Side-chain changes in a nanobody against a LexA family protein

The target is a LexA family protein from Pseudanabaena sp. PCC 6802, possibly just one domain of it. Its site combines strands and loops, with hydrophobic side chains lying beside several acidic ones.

Target sequence: MTLIPLDIDFSALIRLPLYLCPVSAGLPSKADDYVERYIDVPRWFVEHPSNTFAVRVSGDSMIGAGLCDGDIVLVDSAIEPTHDKIVVALIDGEETIKRLYMHDGQVKLVPENPNYDPISIHPETDCTIQGAIVWMLRSYV

Starting nanobody: QVQLQESGGGLVQPGGSLRLSCAASGSISFNGFMGWYRQPPGKQREWVATIYFGGFTMYADSVKGRFAISRDNAKNTVYLQMNDLKPEDTAVYYCNARANGQRSWGQGTQVTVSS

Here is the predicted structure of the unmutated complex.
Amino acid sequence: MTLIPLDIDFSALIRLPLYLCPVSAGLPSKADDYVERYIDVPRWFVEHPSNTFAVRVSGDSMIGAGLCDGDIVLVDSAIEPTHDKIVVALIDGEETIKRLYMHDGQVKLVPENPNYDPISIHPETDCTIQGAIVWMLRSYV
Amino acid sequence: QVQLQESGGGLVQPGGSLRLSCAASGSISFNGFMGWYRQPPGKQREWVATIYFGGFTMYADSVKGRFAISRDNAKNTVYLQMNDLKPEDTAVYYCNARANGQRSWGQGTQVTVSS
């Protein structure tokens, strides 16, 4: 197997908050009190610096999309949530990571694990999209 | 809380068209969703159309093909284009917004379709 070097400029870093829990659009001004730490990532990972944050994946509902418990994901709140994006959503006050399905007259939050059921979004449902997942970081050490 | 203001209602003949506007104060554009409801005379308020996050739209069967919901995120405004209007479309039309467990209603705009 041959490794192909990436042409990446690591001298340009951007600092992102890693939250203990996903930030809700309705959260009070104390969102900074829930920061676990800050992480420095290459700037080319981040298209919208003021709208990007990090969270840890909890559980296994998205294992089929390659998101495992303990992974760090970068979330971009400036990306328009459209069909087939993986999003962080707030449903009835609780955060979740799911694939957004908006097709064939249906709006659903779909797990990537057959042991979990899709969540249908109706006009009366309390749902907010906090952002789209753009990167995943996993440590094996 | 989001404040909603409807406009564009009026009197129109059958087969005519109107465009309703709903201007929203506050930050609910594409991370929540907005819609239109209507209350015909002597009847309960009924759902008409919704524009979800990402611009995906859904319509009640009674208005499909005649009404079109759209939004302008720069103006924080949602529109309802109503074509081929019928007397049964006569109602007070209400704008509704949903985000972060909050529900906001406008005060309504009257649409009257009569010959």

All structures and binding effects here are predicted by computation, and none has been measured. Numbering is sequential along each chain and follows no antibody scheme. Each candidate is made from the running best, initially the starting nanobody.

The first candidate, containing F33L in CDR1 and F53S in CDR2, is predicted to bind far more loosely. Binder F33 originally rests on target P123, while F53 sits among target P81, M102, C127 and I129. The variant cannot be placed reliably on the target. Serine probably serves that hydrophobic patch poorly, but the two changes cannot be judged separately.

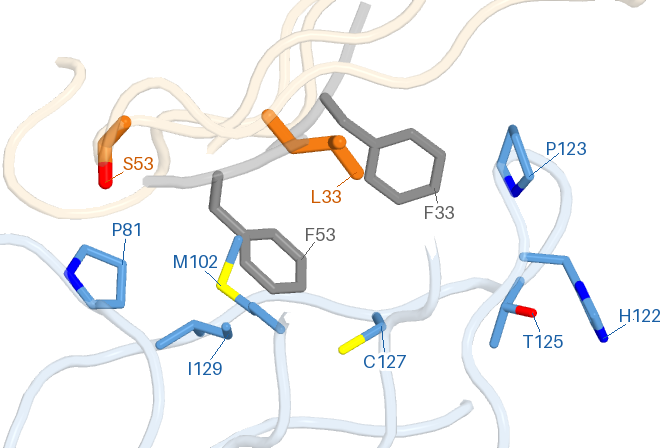
F33L and F53S near target P81, M102, P123 and I129, with old side chains gray, new ones orange and target residues blue. In every panel, a dashed line is a polar contact in that particular model; some don't hold up in repeat predictions, and the text doesn't count them.

Following G54N in CDR2, predicted affinity falls far below the running best. The glycine makes a backbone-to-backbone hydrogen bond with target P81, and with asparagine no dependable binding arrangement emerges. This close approach may need glycine's small size or backbone flexibility.

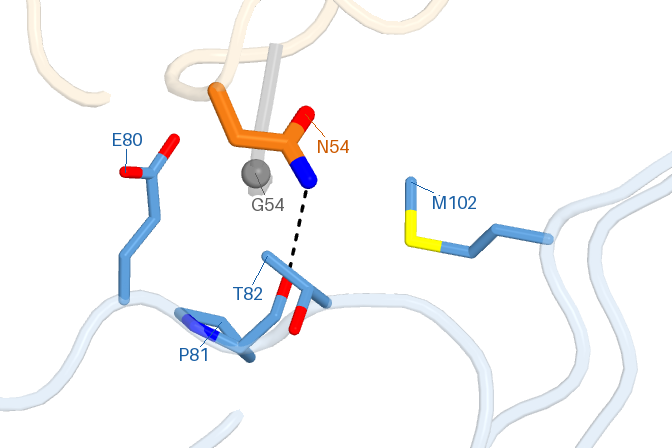
G54N beside target E80, P81 and T82.

With the running best as the baseline, Y52R in CDR2 sharply lowers computed affinity. The tyrosine lies against target V107, whereas the arginine variant's position on the target is uncertain. A charged group plausibly sits badly on this nonpolar surface.

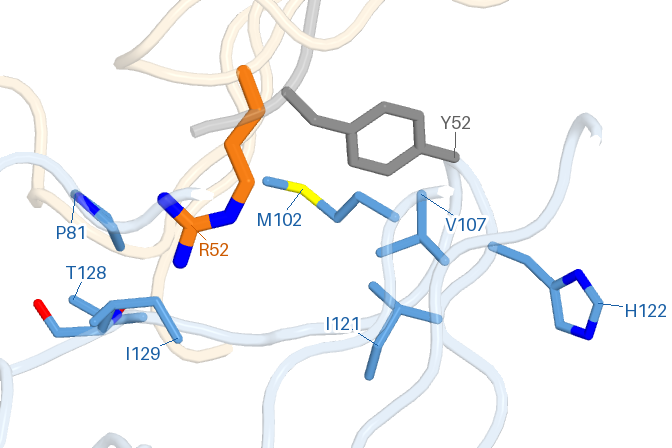
Y52R laid onto the earlier design's pose, near target M102, V107 and I121.

In the G32N variant, predicted recognition of the target is about equal to that of the running best. This CDR1 glycine has no consistent contact, and asparagine only grazes target T128. Binder R103 gains contact with target E124, but hydrogen bonds from binder R98 to target P123 and binder N100 to target T128 disappear. The change is not kept.

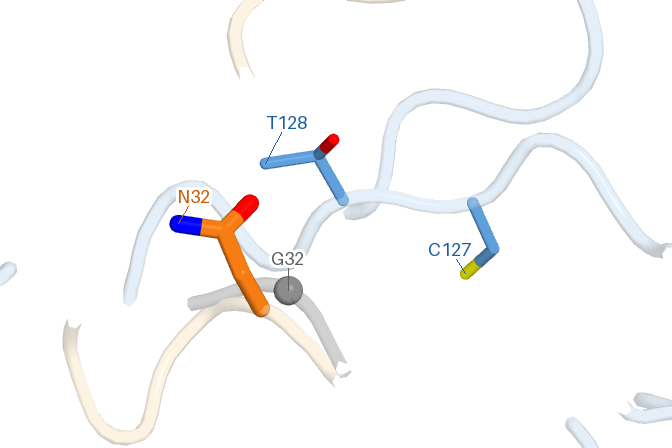
G32N beside target C127 and T128.

The candidate containing F53V is predicted to bind much more loosely. The ring's contacts with target P81, M102, C127 and I129 give way to an uncertain complex. Valine is nonpolar but short, suggesting that this position needs reach as well as hydrophobicity.

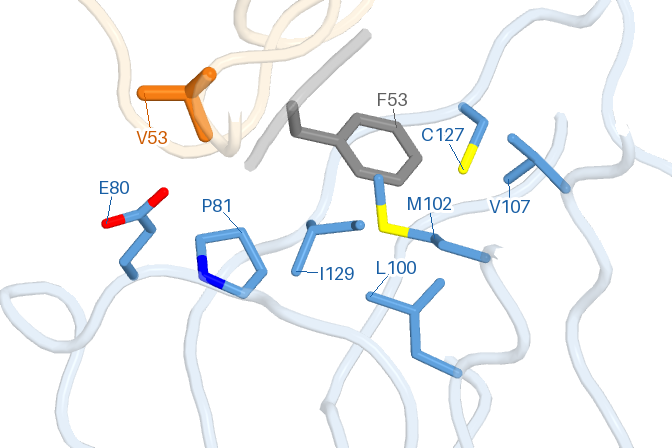
F53V among target P81, M102, C127 and I129.

Modelled affinity following Y52L stays near that of the running best. Leucine preserves the contact with target V107, so a ring seems dispensable here. Binder M58 shifts from target G105 to V107 and P123, binder F33 gains target C127, and binder F56 loses target H103. With no net benefit, tyrosine stays.

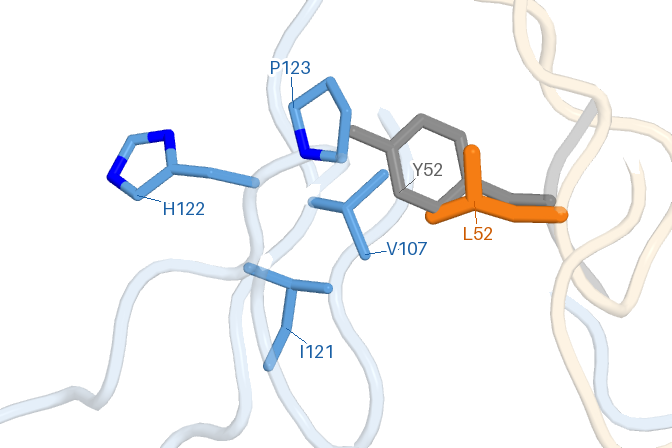
Y52L near target V107, I121 and P123.

Against the running best, F53Y greatly lowers predicted affinity. Only a hydroxyl is added, yet the fit among target P81, M102, C127 and I129 is replaced by no trustworthy arrangement. The patch may lack either room or a hydrogen-bond partner for it.

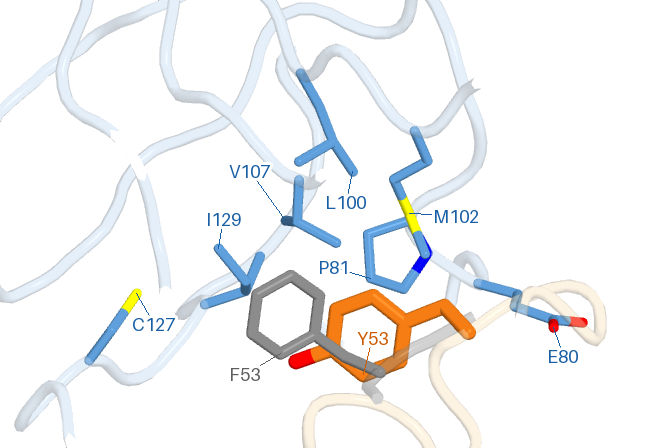
F53Y among target P81, L100, M102 and I129.

With N100Y in CDR3, computed recognition roughly matches the running best. The backbone hydrogen bond to target T128 survives, the ring adds contacts with target A25, L90 and T128, and binder F33 reaches target C127. The contacts do not explain why this extra packing brings no gain. The starting nanobody remains the running best.

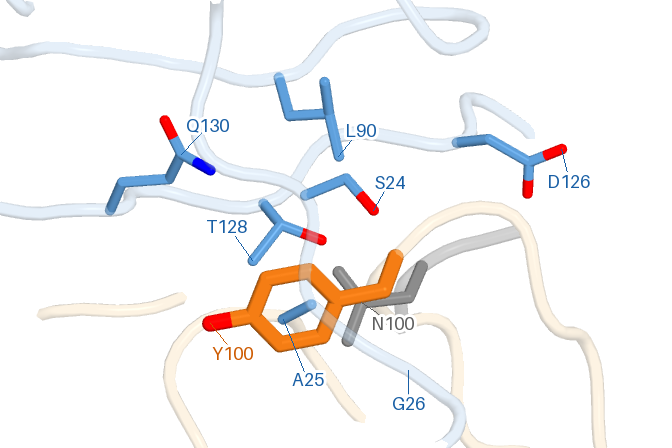
N100Y near target A25, L90 and T128.

The sequence containing F56Y in CDR2 is predicted to bind more tightly. The ring still lies against target M102, H103 and V107, and its packing against target G105 becomes a hydrogen bond to that residue's backbone. Binder F33 and Y52 also gain contact with target I121. The likely difference from position 53 is that this hydroxyl finds a partner. F56Y is carried forward.

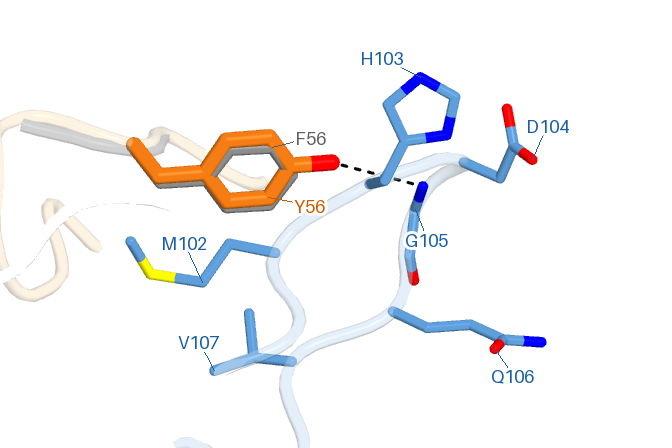
F56Y beside target M102, H103, G105 and V107.

Following R98L in CDR3, predicted affinity increases over the new running best. Arginine forms a salt bridge with target E124 and hydrogen bonds to the P123 and E124 backbone, whereas leucine settles against target D126, C127 and T128. Meanwhile binder R103 gains hydrogen bonds to the backbone of target P123 and T125 and a salt bridge with D126. The benefit may come from adding packing while another arginine takes over the polar work. R98L is kept.

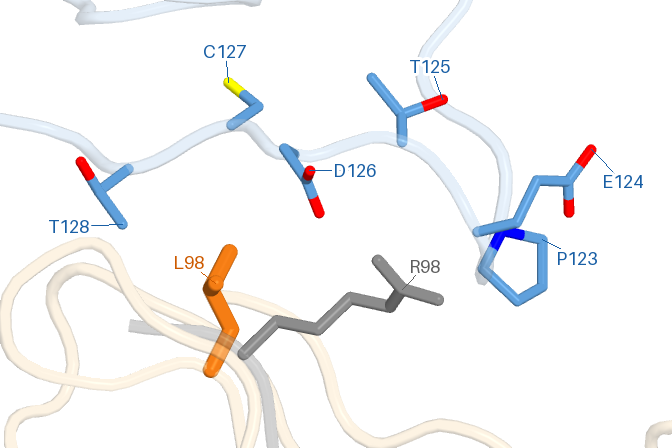
R98L along the target stretch from P123 to T128.

With that running best as the baseline, N31H and F33M together in CDR1 raise computed affinity. Histidine keeps asparagine's packing and backbone-to-backbone bond with target I129, trades a further hydrogen bond to I129 for one to the target S77 backbone, and touches S77 and Q130. Methionine retains only target I121 from phenylalanine's I121, P123 and C127. Binder T50 gains target P123 and binder F53 gains target I121, while binder R71 loses its salt bridge with target E80. Both changes go forward, though neither can be credited alone.

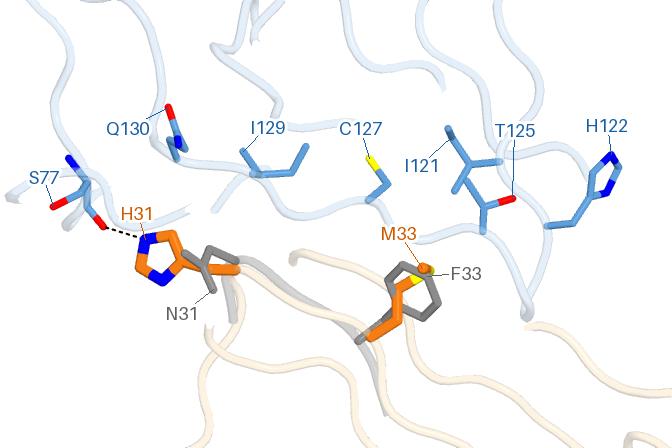
N31H and F33M near target S77, I121, I129 and Q130.

In the R103N variant, predicted recognition is far poorer than in the running best. This CDR3 arginine bonds to the backbone of target P123 and T125, lies against E124 and pairs with D126, while asparagine makes no lasting contact. Binder F30 also loses target A78, I79 and E80, although binder H31 and L98 gain contacts. Asparagine probably lacks the length and charge to hold the acidic loop, and arginine stays.

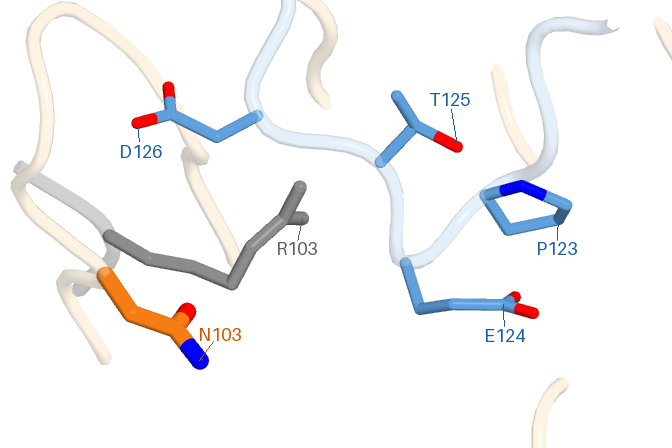
R103N beside target P123, E124, T125 and D126.

The candidate containing Y52F is expected to bind about as tightly as the running best. Phenylalanine loses the hydrogen bond to the target I121 backbone but keeps packing against V107 and I121 and adds H122 and P123. Either that bond matters little or the packing offsets it. Tyrosine is retained.

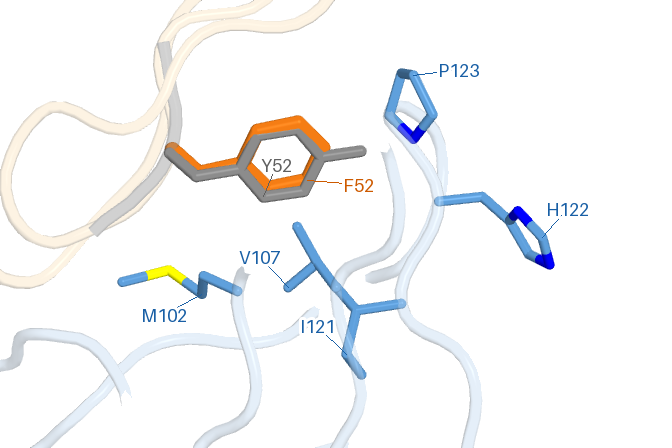
Y52F near target V107, I121, H122 and P123.

Following G32H, modelled affinity decreases relative to the running best. Both glycine and histidine merely brush target T128, but binder T50, F53 and L98 lose contact with target P123, L100 and C127, respectively. The added bulk may nudge the surrounding loops out of place. Glycine stays.

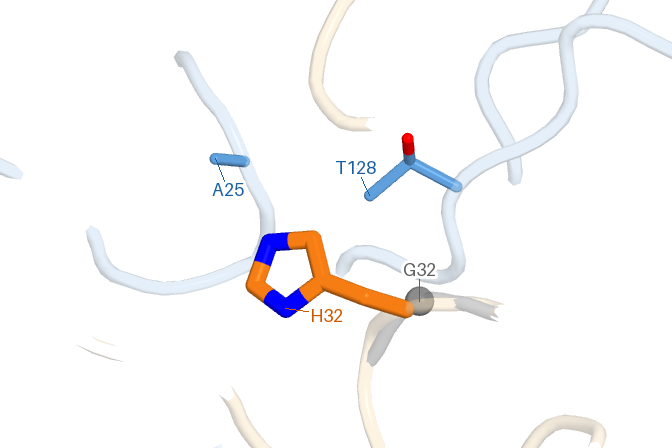
G32H near target A25 and T128.

Compared with the running best, Y52H plus G54S lowers predicted affinity by a wide margin. Beforehand, binder Y52 lies against target V107 and I121 and bonds to the I121 backbone, while G54 skims target E80 and P81. Afterward there is no reliable placement. Greater polarity at 52 or crowding at 54 could be responsible, and the pair does not separate them.

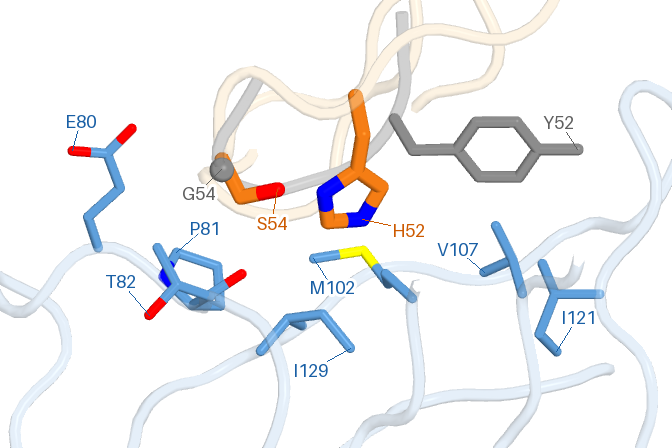
Y52H and G54S laid onto the earlier design's pose, near target E80, P81, V107 and I121.

The best design overall carries N31H, F33M, F56Y and R98L. It is predicted to bind far better than the starting nanobody, and its interface is modelled with confidence.

Final sequence: QVQLQESGGGLVQPGGSLRLSCAASGSISFHGMMGWYRQPPGKQREWVATIYFGGYTMYADSVKGRFAISRDNAKNTVYLQMNDLKPEDTAVYYCNALANGQRSWGQGTQVTVSS

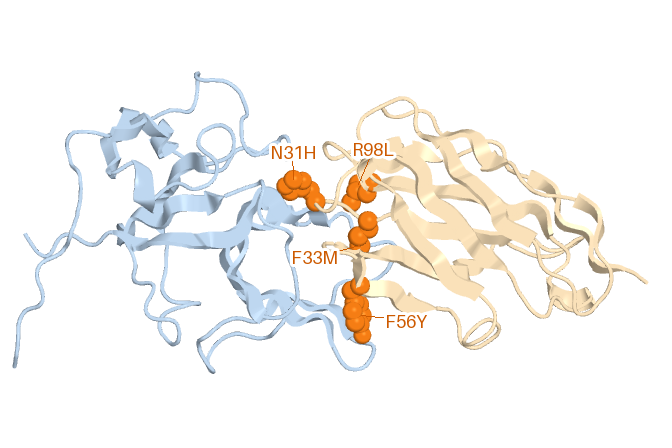
The final complex, with the target pale blue, the binder pale orange and the side chains at N31H, F33M, F56Y and R98L as orange spheres.

For this target, the predictions favor a hydrophobic center edged with hydrogen bonds to the target backbone. Binder position 53 prefers phenylalanine, set among target P81, L100, I121, C127, T128 and I129. Binder position 52 accepts tyrosine, phenylalanine or leucine against target V107, while 56 favors a tyrosine that can bond to target G105. In CDR3, the favored pairing is nonpolar L98 against target D126 to T128 with long, positive R103 on the acidic loop. In CDR1, F30 covers target A78 to P81, and H31 and M33 are favored as a pair, reaching target S77, I129 and I121.

The predictions argue against shrinking binder F53 or giving it a hydroxyl, putting arginine at 52, or swapping R103 for asparagine. They also favor keeping glycine at binder position 54 and avoiding a bulky residue at 32. Extra contacts alone, as with tyrosine at binder position 100, need not improve predicted binding.